# A nanobody against a DUF3906 domain-containing protein

How does a binder hold a surface where greasy side chains, acidic side chains and the backbone of a strand lie close together? Each gives up water on binding, and each needs something different in return. That is the problem posed by our target, a DUF3906 domain-containing protein from Paenibacillaceae. Every structure and binding effect here is computed, and none is measured.

The target sequence: MMLYKIEIQFPEQKAYLVLLAENDQKAFAALEAHIDRHYLKAPGPYEAAIVEKKRPEPGSGYLIEG

The starting nanobody: EVQLVESGGGVVQPGGSLRLSCAASGFTGIEISDSWVRQAPGKGPEWVSSISGSGRAKLYADSVKGRFTISRDNSKNTLYLQMNSLRPEDTALYYCAKEILEGGEKLTYSSQGTLVTVSS

Modelled complex:
Amino acid sequence: MMLYKIEIQFPEQKAYLVLLAENDQKAFAALEAHIDRHYLKAPGPYEAAIVEKKRPEPGSGYLIEG
Amino acid sequence: EVQLVESGGGVVQPGGSLRLSCAASGFTGIEISDSWVRQAPGKGPEWVSSISGSGRAKLYADSVKGRFTISRDNSKNTLYLQMNSLRPEDTALYYCAKEILEGGEKLTYSSQGTLVTVSS
Repeated sequence: MMLYKIEIQFPEQKAYLVLLAENDQKAFAALEAHIDRHYLKAPGPYEAAIVEKKRPEPGSGYLIEG
Repeated sequence: EVQLVESGGGVVQPGGSLRLSCAASGFTGIEISDSWVRQAPGKGPEWVSSISGSGRAKLYADSVKGRFTISRDNSKNTLYLQMNSLRPEDTALYYCAKEILEGGEKLTYSSQGTLVTVSS
């Protein structure tokens, strides 16, 4: 189980997704579902990267600069 | 019978490029994802990149973001990995994996791998 920070590049905007998954492949499986649930219309095809991952512990998190 | 046949490996100098291919045949069902995984000498497997069955979503490991591009050609049933700006640490056995949903069950198939060596 890992806490992931995923950087997502849409055609005209960038987003970050923080999620828990057992491994990198399961993080990928969850990615599309999260995008679909968040956006009423998907903004288009996207490319993403796992930019951080770590063991989840109480207080674990990621600083995301705006 | 499901077969995955990869090609395109070889020896290149740092900064060079290679394109890996993985041709799939003999499968039925709904394609969930295709992936590239690599294993460096003396190390465990490292996931590199995945593309969804639709082609809409691509995910990369941070170590290859901006240098590697995953793509598919559905007319040839072939998965590609374009590797640019190669570094010695990219040296590994690269193999492809295909995940399919068949009869409500997820099935995963893997190729045997093709060696990529990056050295001067």

Residues are numbered sequentially along each chain, without an antibody numbering scheme.

In the starting model, the binder's Arg56, Lys58, Tyr60 and Asp62 make backbone hydrogen bonds along the target strand from Tyr46 to Ile50. The binder's Ser33, Ser50, Ala57 and Leu59 gather around Phe28 on a target helix, and its Lys65 forms a salt bridge with target Glu7. We compare each variant with the parent sequence, meaning the best design so far.

Variant 1. We begin with arginine in place of the binder's Ala57, which rests against target Phe28 and Tyr46. Predicted affinity falls. The model finds no dependable binding position, so there are no new contacts to read. Possibly the long, charged side chain is awkward among its present neighbours.

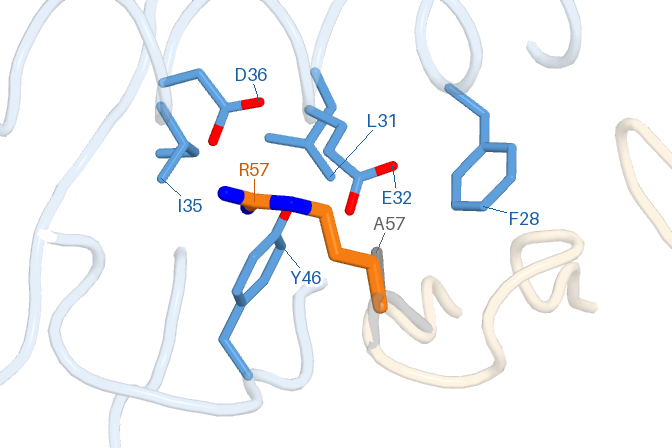
Arginine in place of Ala57, laid onto the parent's pose near target Phe28, Asp36 and Tyr46, with the old side chain gray, the new one orange and target residues blue. Throughout, dashed lines are the polar contacts of just the one model drawn; the text goes by what most predictions agree on, which may be fewer bonds.

Variant 2. Proline goes in place of the binder's Leu59, which lies against target Phe28, Ala48, Ala49 and Ile50. The mutation is predicted to weaken binding, and the binder's placement becomes uncertain. Proline lacks leucine's reach and constrains the backbone, which may disturb the pairing with the target strand.

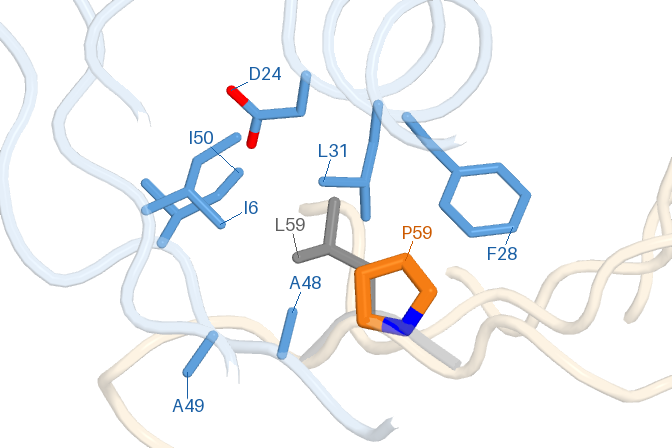
Proline in place of Leu59, laid onto the parent's pose near target Phe28, Ala48, Ala49 and Ile50.

Variant 3. Here the binder has aspartate in place of Glu31, which has no lasting target contact, and arginine in place of Ala57, which touches target Phe28 and Tyr46. The pair comes out behind in the prediction, without a reliable pose. Shortening that acidic side chain evidently does not rescue the arginine.

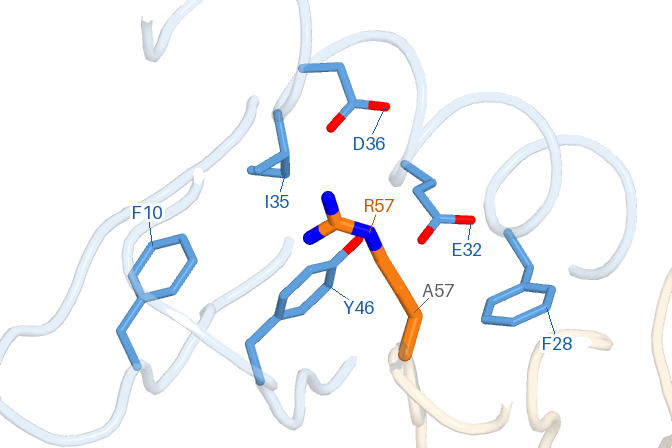
Arginine in place of Ala57, laid onto the parent's pose near target Phe28, Glu32, Asp36 and Tyr46.

Variant 4. Now take leucine in place of the binder's Ile51, which only grazes target Phe28. Predicted affinity falls, and no clear complex emerges. So faint a contact does not explain the loss; isoleucine's shape may matter within the nanobody itself.

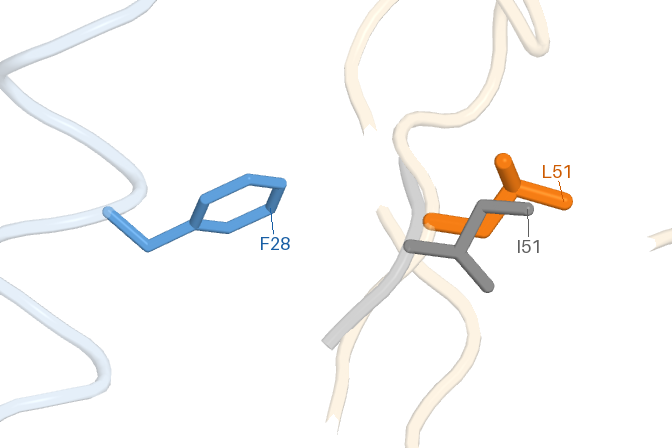
Leucine in place of Ile51, with target Phe28.

Variant 5. This binder carries lysine in place of Ile51 and isoleucine in place of Ser52. Both old residues brush target Phe28, and the serine also brushes Glu32. Together the mutations are predicted to weaken binding. The binding geometry is unresolved, and we cannot divide the blame.

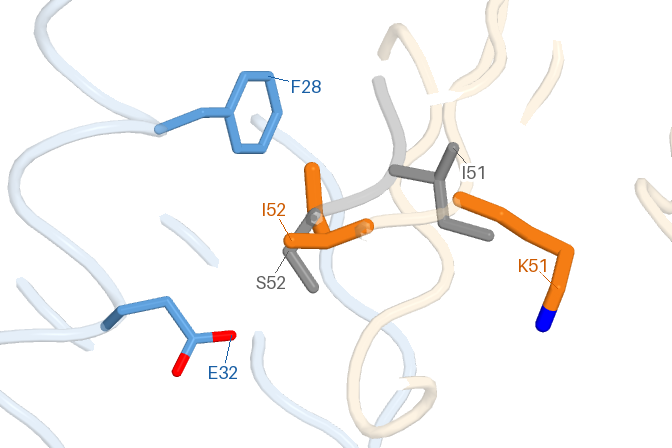
Lysine in place of Ile51 and isoleucine in place of Ser52, with target Phe28 and Glu32.

Variant 6. Arginine stands in place of the binder's Ile51, at the fringe of target Phe28. The variant comes out behind in the prediction and has no settled position. If isoleucine helps support the nanobody's fold, a charged side chain would be a poor substitute.

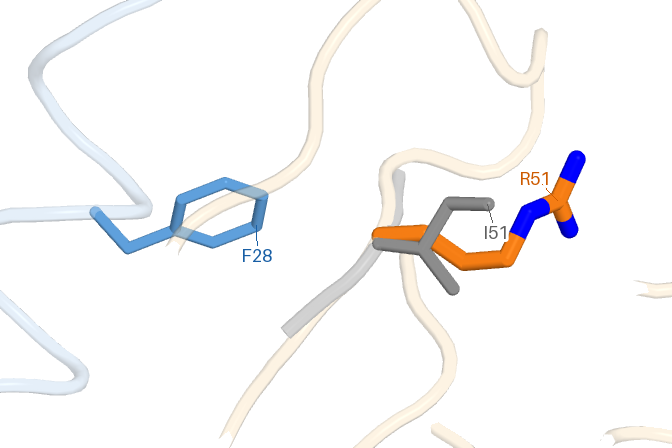
Arginine in place of Ile51, with target Phe28.

Variant 7. The binder takes threonine in place of Ser35, which just reaches target Gln25, and valine in place of Ala57, which sits against target Phe28 and Tyr46. Predicted affinity falls, leaving no trustworthy contacts. Both mutations add a branch close to the backbone, and either might cause crowding.

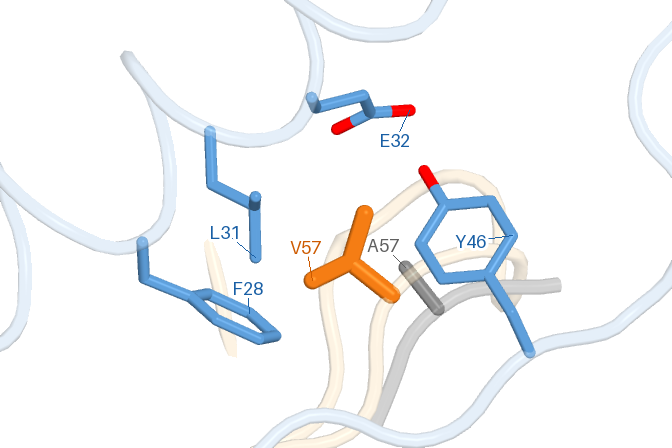
Valine in place of Ala57, with target Phe28, Leu31, Glu32 and Tyr46.

Variant 8. Consider tyrosine in place of the binder's Ile51, which skims target Phe28, with glycine in place of Ser52, which skims target Phe28 and Glu32. This combination is predicted to weaken binding. The complex is poorly defined; the bulky ring, a looser backbone or both could be responsible.

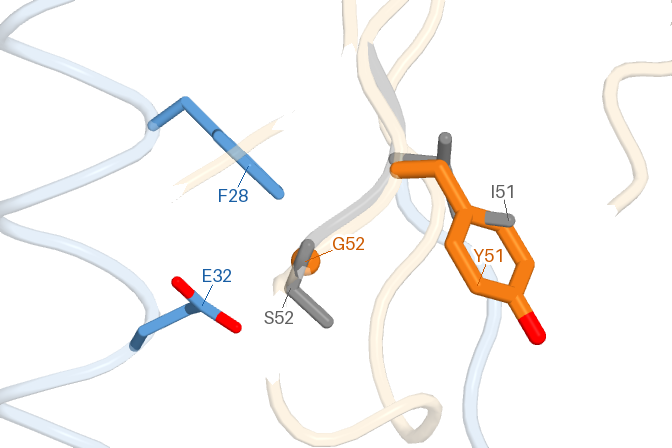
Tyrosine in place of Ile51 and glycine in place of Ser52, with target Phe28 and Glu32.

Variant 9. Valine goes in place of the binder's Leu59, which spans target Phe28 and the strand from Ala48 to Ile50. It comes out behind in the prediction, with no convincing pose. Valine is still hydrophobic, but may be too short to reach both helix and strand.

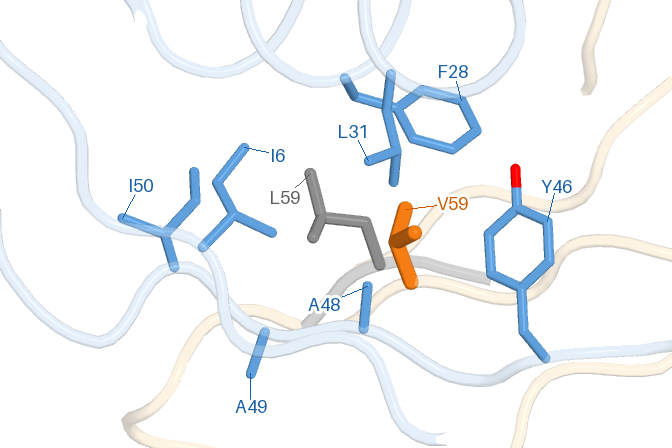
Valine in place of Leu59, with target Phe28, Ala48, Ala49 and Ile50.

Variant 10. We have asparagine in place of the binder's Ser35, lightly touching target Gln25, and leucine in place of Arg56, whose backbone bonds to that of target Tyr46. Predicted affinity falls, and the model cannot place the binder reliably. Leucine could make the same backbone bond, so the old contacts offer no clear explanation.

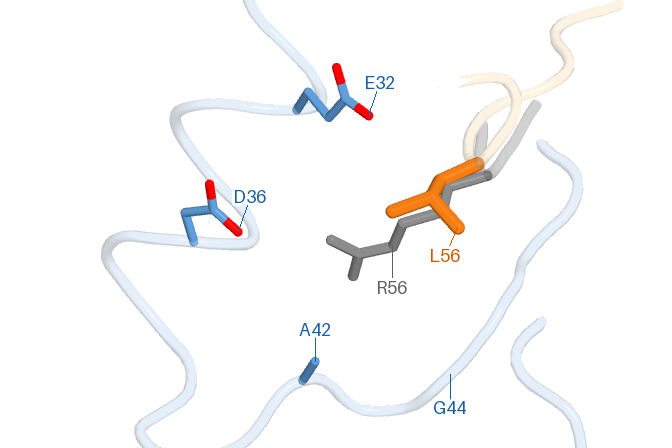
Leucine in place of Arg56, with target Glu32, Asp36, Ala42 and Gly44.

Variant 11. Phenylalanine appears in place of the binder's Leu59, amid target Phe28, Ala48, Ala49 and Ile50. The mutation is predicted to weaken binding, and no dependable complex results. With proline, valine and now a larger ring all behind leucine, the site seems to select for shape as well as greasiness.

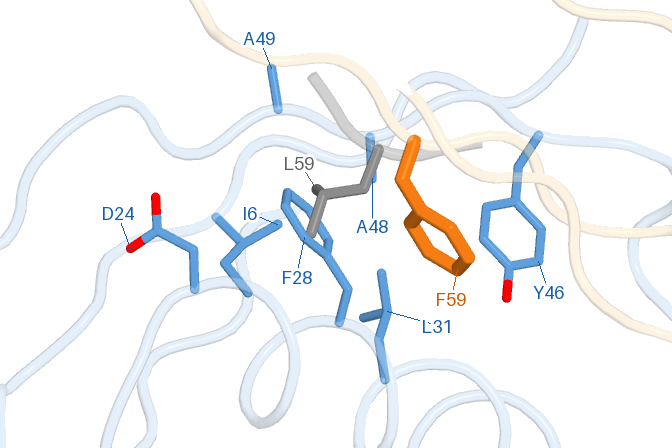
Phenylalanine in place of Leu59, with target Phe28, Leu31, Ala48 and Ala49.

Variant 12. The binder takes aspartate in place of Arg56, backbone-bonded to target Tyr46, and arginine in place of Ala57, which touches target Phe28 and Tyr46. Predicted affinity rises sharply. Asp56 keeps the backbone bond and rests against target Pro45. Arg57 forms a salt bridge with target Asp36 and lies against Tyr46, while the binder's Tyr60 loses its packing with target Glu47. Recall that this same arginine comes out behind when its neighbour is Arg56. Perhaps aspartate relieves repulsion between adjacent positive charges and helps Arg57 settle toward the acidic helix. We never see Asp56 alone, so the credit belongs to the pair, and both mutations enter the parent sequence.

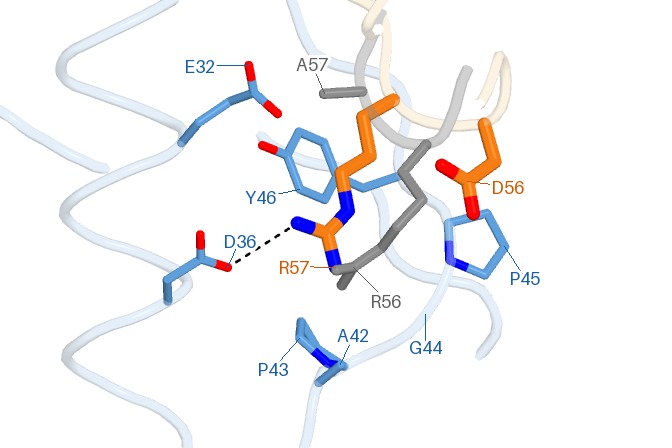
Aspartate in place of Arg56 and arginine in place of Ala57, with target Asp36, Pro45 and Tyr46.

Variant 13. Threonines go in place of the binder's Arg57 and Lys58. The arginine contacts target Asp36 and Tyr46; the lysine makes backbone bonds to target Tyr46 and Ala48 and a salt bridge with Glu47. The variant comes out far behind in the prediction, its placement uncertain. Threonine can form neither salt bridge, which plausibly accounts for the loss.

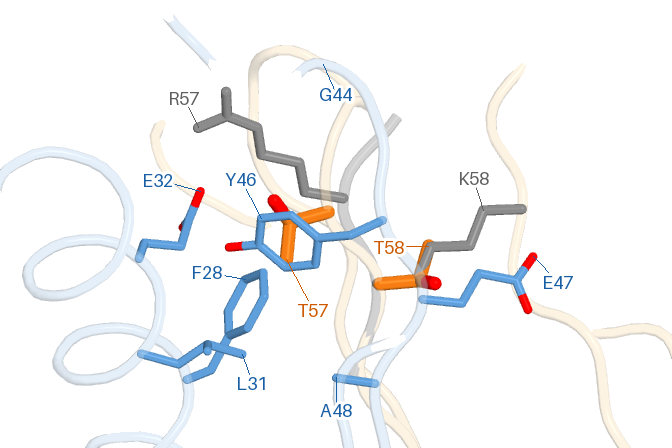
Threonines in place of Arg57 and Lys58, laid onto the parent's pose near target Tyr46, Glu47 and Ala48.

Variant 14. Now take tryptophan in place of the binder's Asp56, which touches target Pro45 and bonds to the backbone of Tyr46. Predicted affinity falls steeply, and there is no reliable pose. Arg57 is still present, so its benefit appears to depend on its neighbour, though we cannot separate lost charge from added bulk.

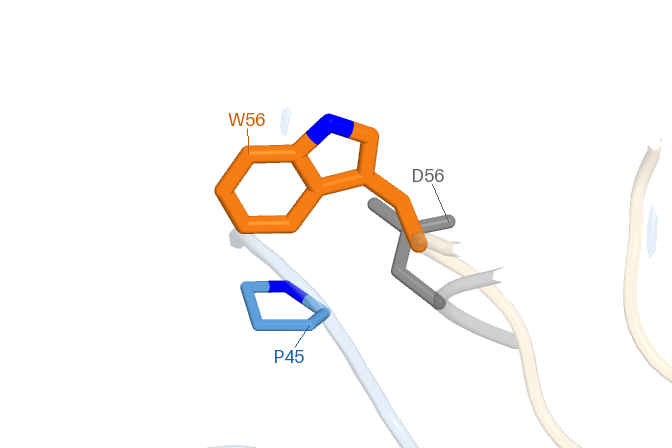
Tryptophan in place of Asp56, with target Pro45.

Variant 15. This binder has valine in place of Arg57 and tyrosine in place of Lys58, the respective partners of target Asp36 and Glu47. The mutations are predicted to weaken binding greatly. No new contacts can be trusted, but hydrophobic and aromatic surface apparently fails to replace the charge pairs.

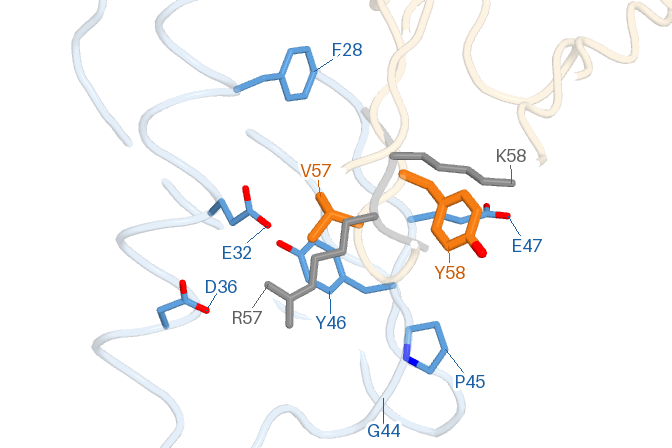
Valine in place of Arg57 and tyrosine in place of Lys58, with target Asp36, Tyr46 and Glu47.

Variant 16. Glycine goes in place of the binder's Ser50, which sits against target Phe28. The variant comes out ahead in the prediction. Gly50 hardly reaches that ring and the binder's Ser33 stops packing against it, but the binder's Trp47 now meets it. Removing a small polar side chain may make room for the aromatic rings to come together. Gly50 joins the parent sequence.

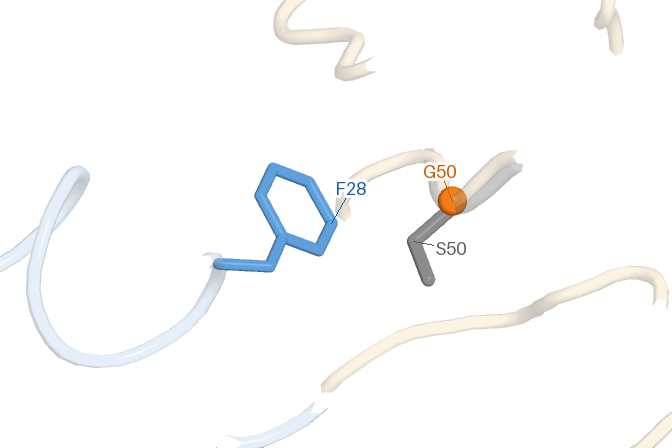
Glycine in place of Ser50, with target Phe28.

Variant 17. We have tryptophan in place of the binder's Arg57, which contacts target Asp36 and Tyr46, and isoleucine in place of Leu59, which spans target Phe28 and Ala48 to Ile50. Predicted affinity falls a long way, and the complex is unresolved. The lost charge, the altered branching or both could be the cause.

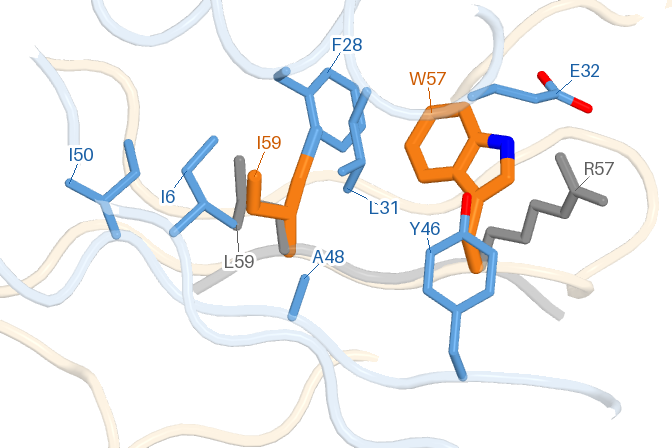
Tryptophan in place of Arg57 and isoleucine in place of Leu59, with target Phe28, Tyr46, Ala48 and Ile50.

Variant 18. Alanine stands in place of the binder's Gly53, which makes no consistent target contact. Predicted affinity is essentially unchanged. Alanine finds no steady partner either, so its methyl group probably adds nothing to the interface. The parent sequence keeps glycine.

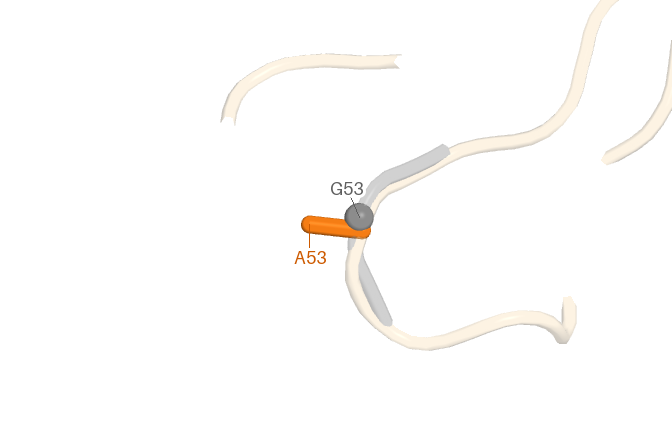
Alanine in place of Gly53, with no target residue near enough to draw.

The best design overall is variant 16, which carries Gly50, Asp56 and Arg57 and comes out far ahead of the start in the prediction, with a confidently modelled interface.

Its sequence: EVQLVESGGGVVQPGGSLRLSCAASGFTGIEISDSWVRQAPGKGPEWVSGISGSGDRKLYADSVKGRFTISRDNSKNTLYLQMNSLRPEDTALYYCAKEILEGGEKLTYSSQGTLVTVSS

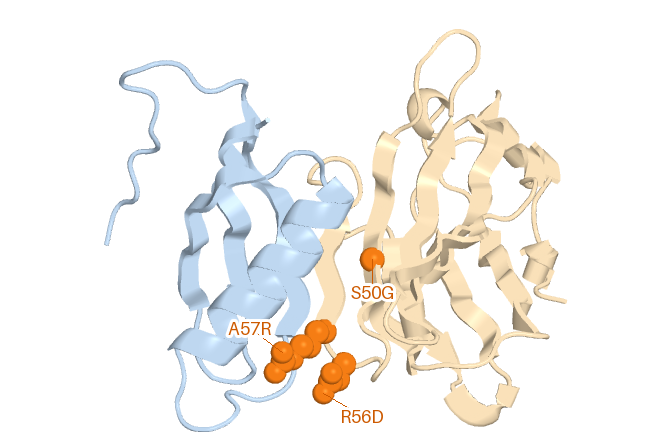
The whole final complex, with the target pale blue, the binder pale orange and the side chains that differ from the start as orange spheres.

So what does this target want? The predictions favor a binder whose backbone, at positions 56, 58, 60 and 62, pairs with the target strand from Tyr46 to Ile50. Around that pairing, they favor positive side chains that meet particular target acids: Arg57 with Asp36, Lys58 with Glu47 and, though it is never varied, Lys65 with Glu7. Context matters, because Arg57 comes out ahead beside Asp56 and behind beside arginine or tryptophan.

At target Phe28, the predictions favor leucine at binder position 59 and glycine at 50, which seems to leave room for Trp47. That tryptophan and the binder's Ser33 also hydrogen-bond to target Gln25 in the final model. The changes to avoid, on these predictions, are reshaping the binder's Leu59, stripping the charges from positions 57 and 58 together, and replacing Ile51, however little of the target it touches.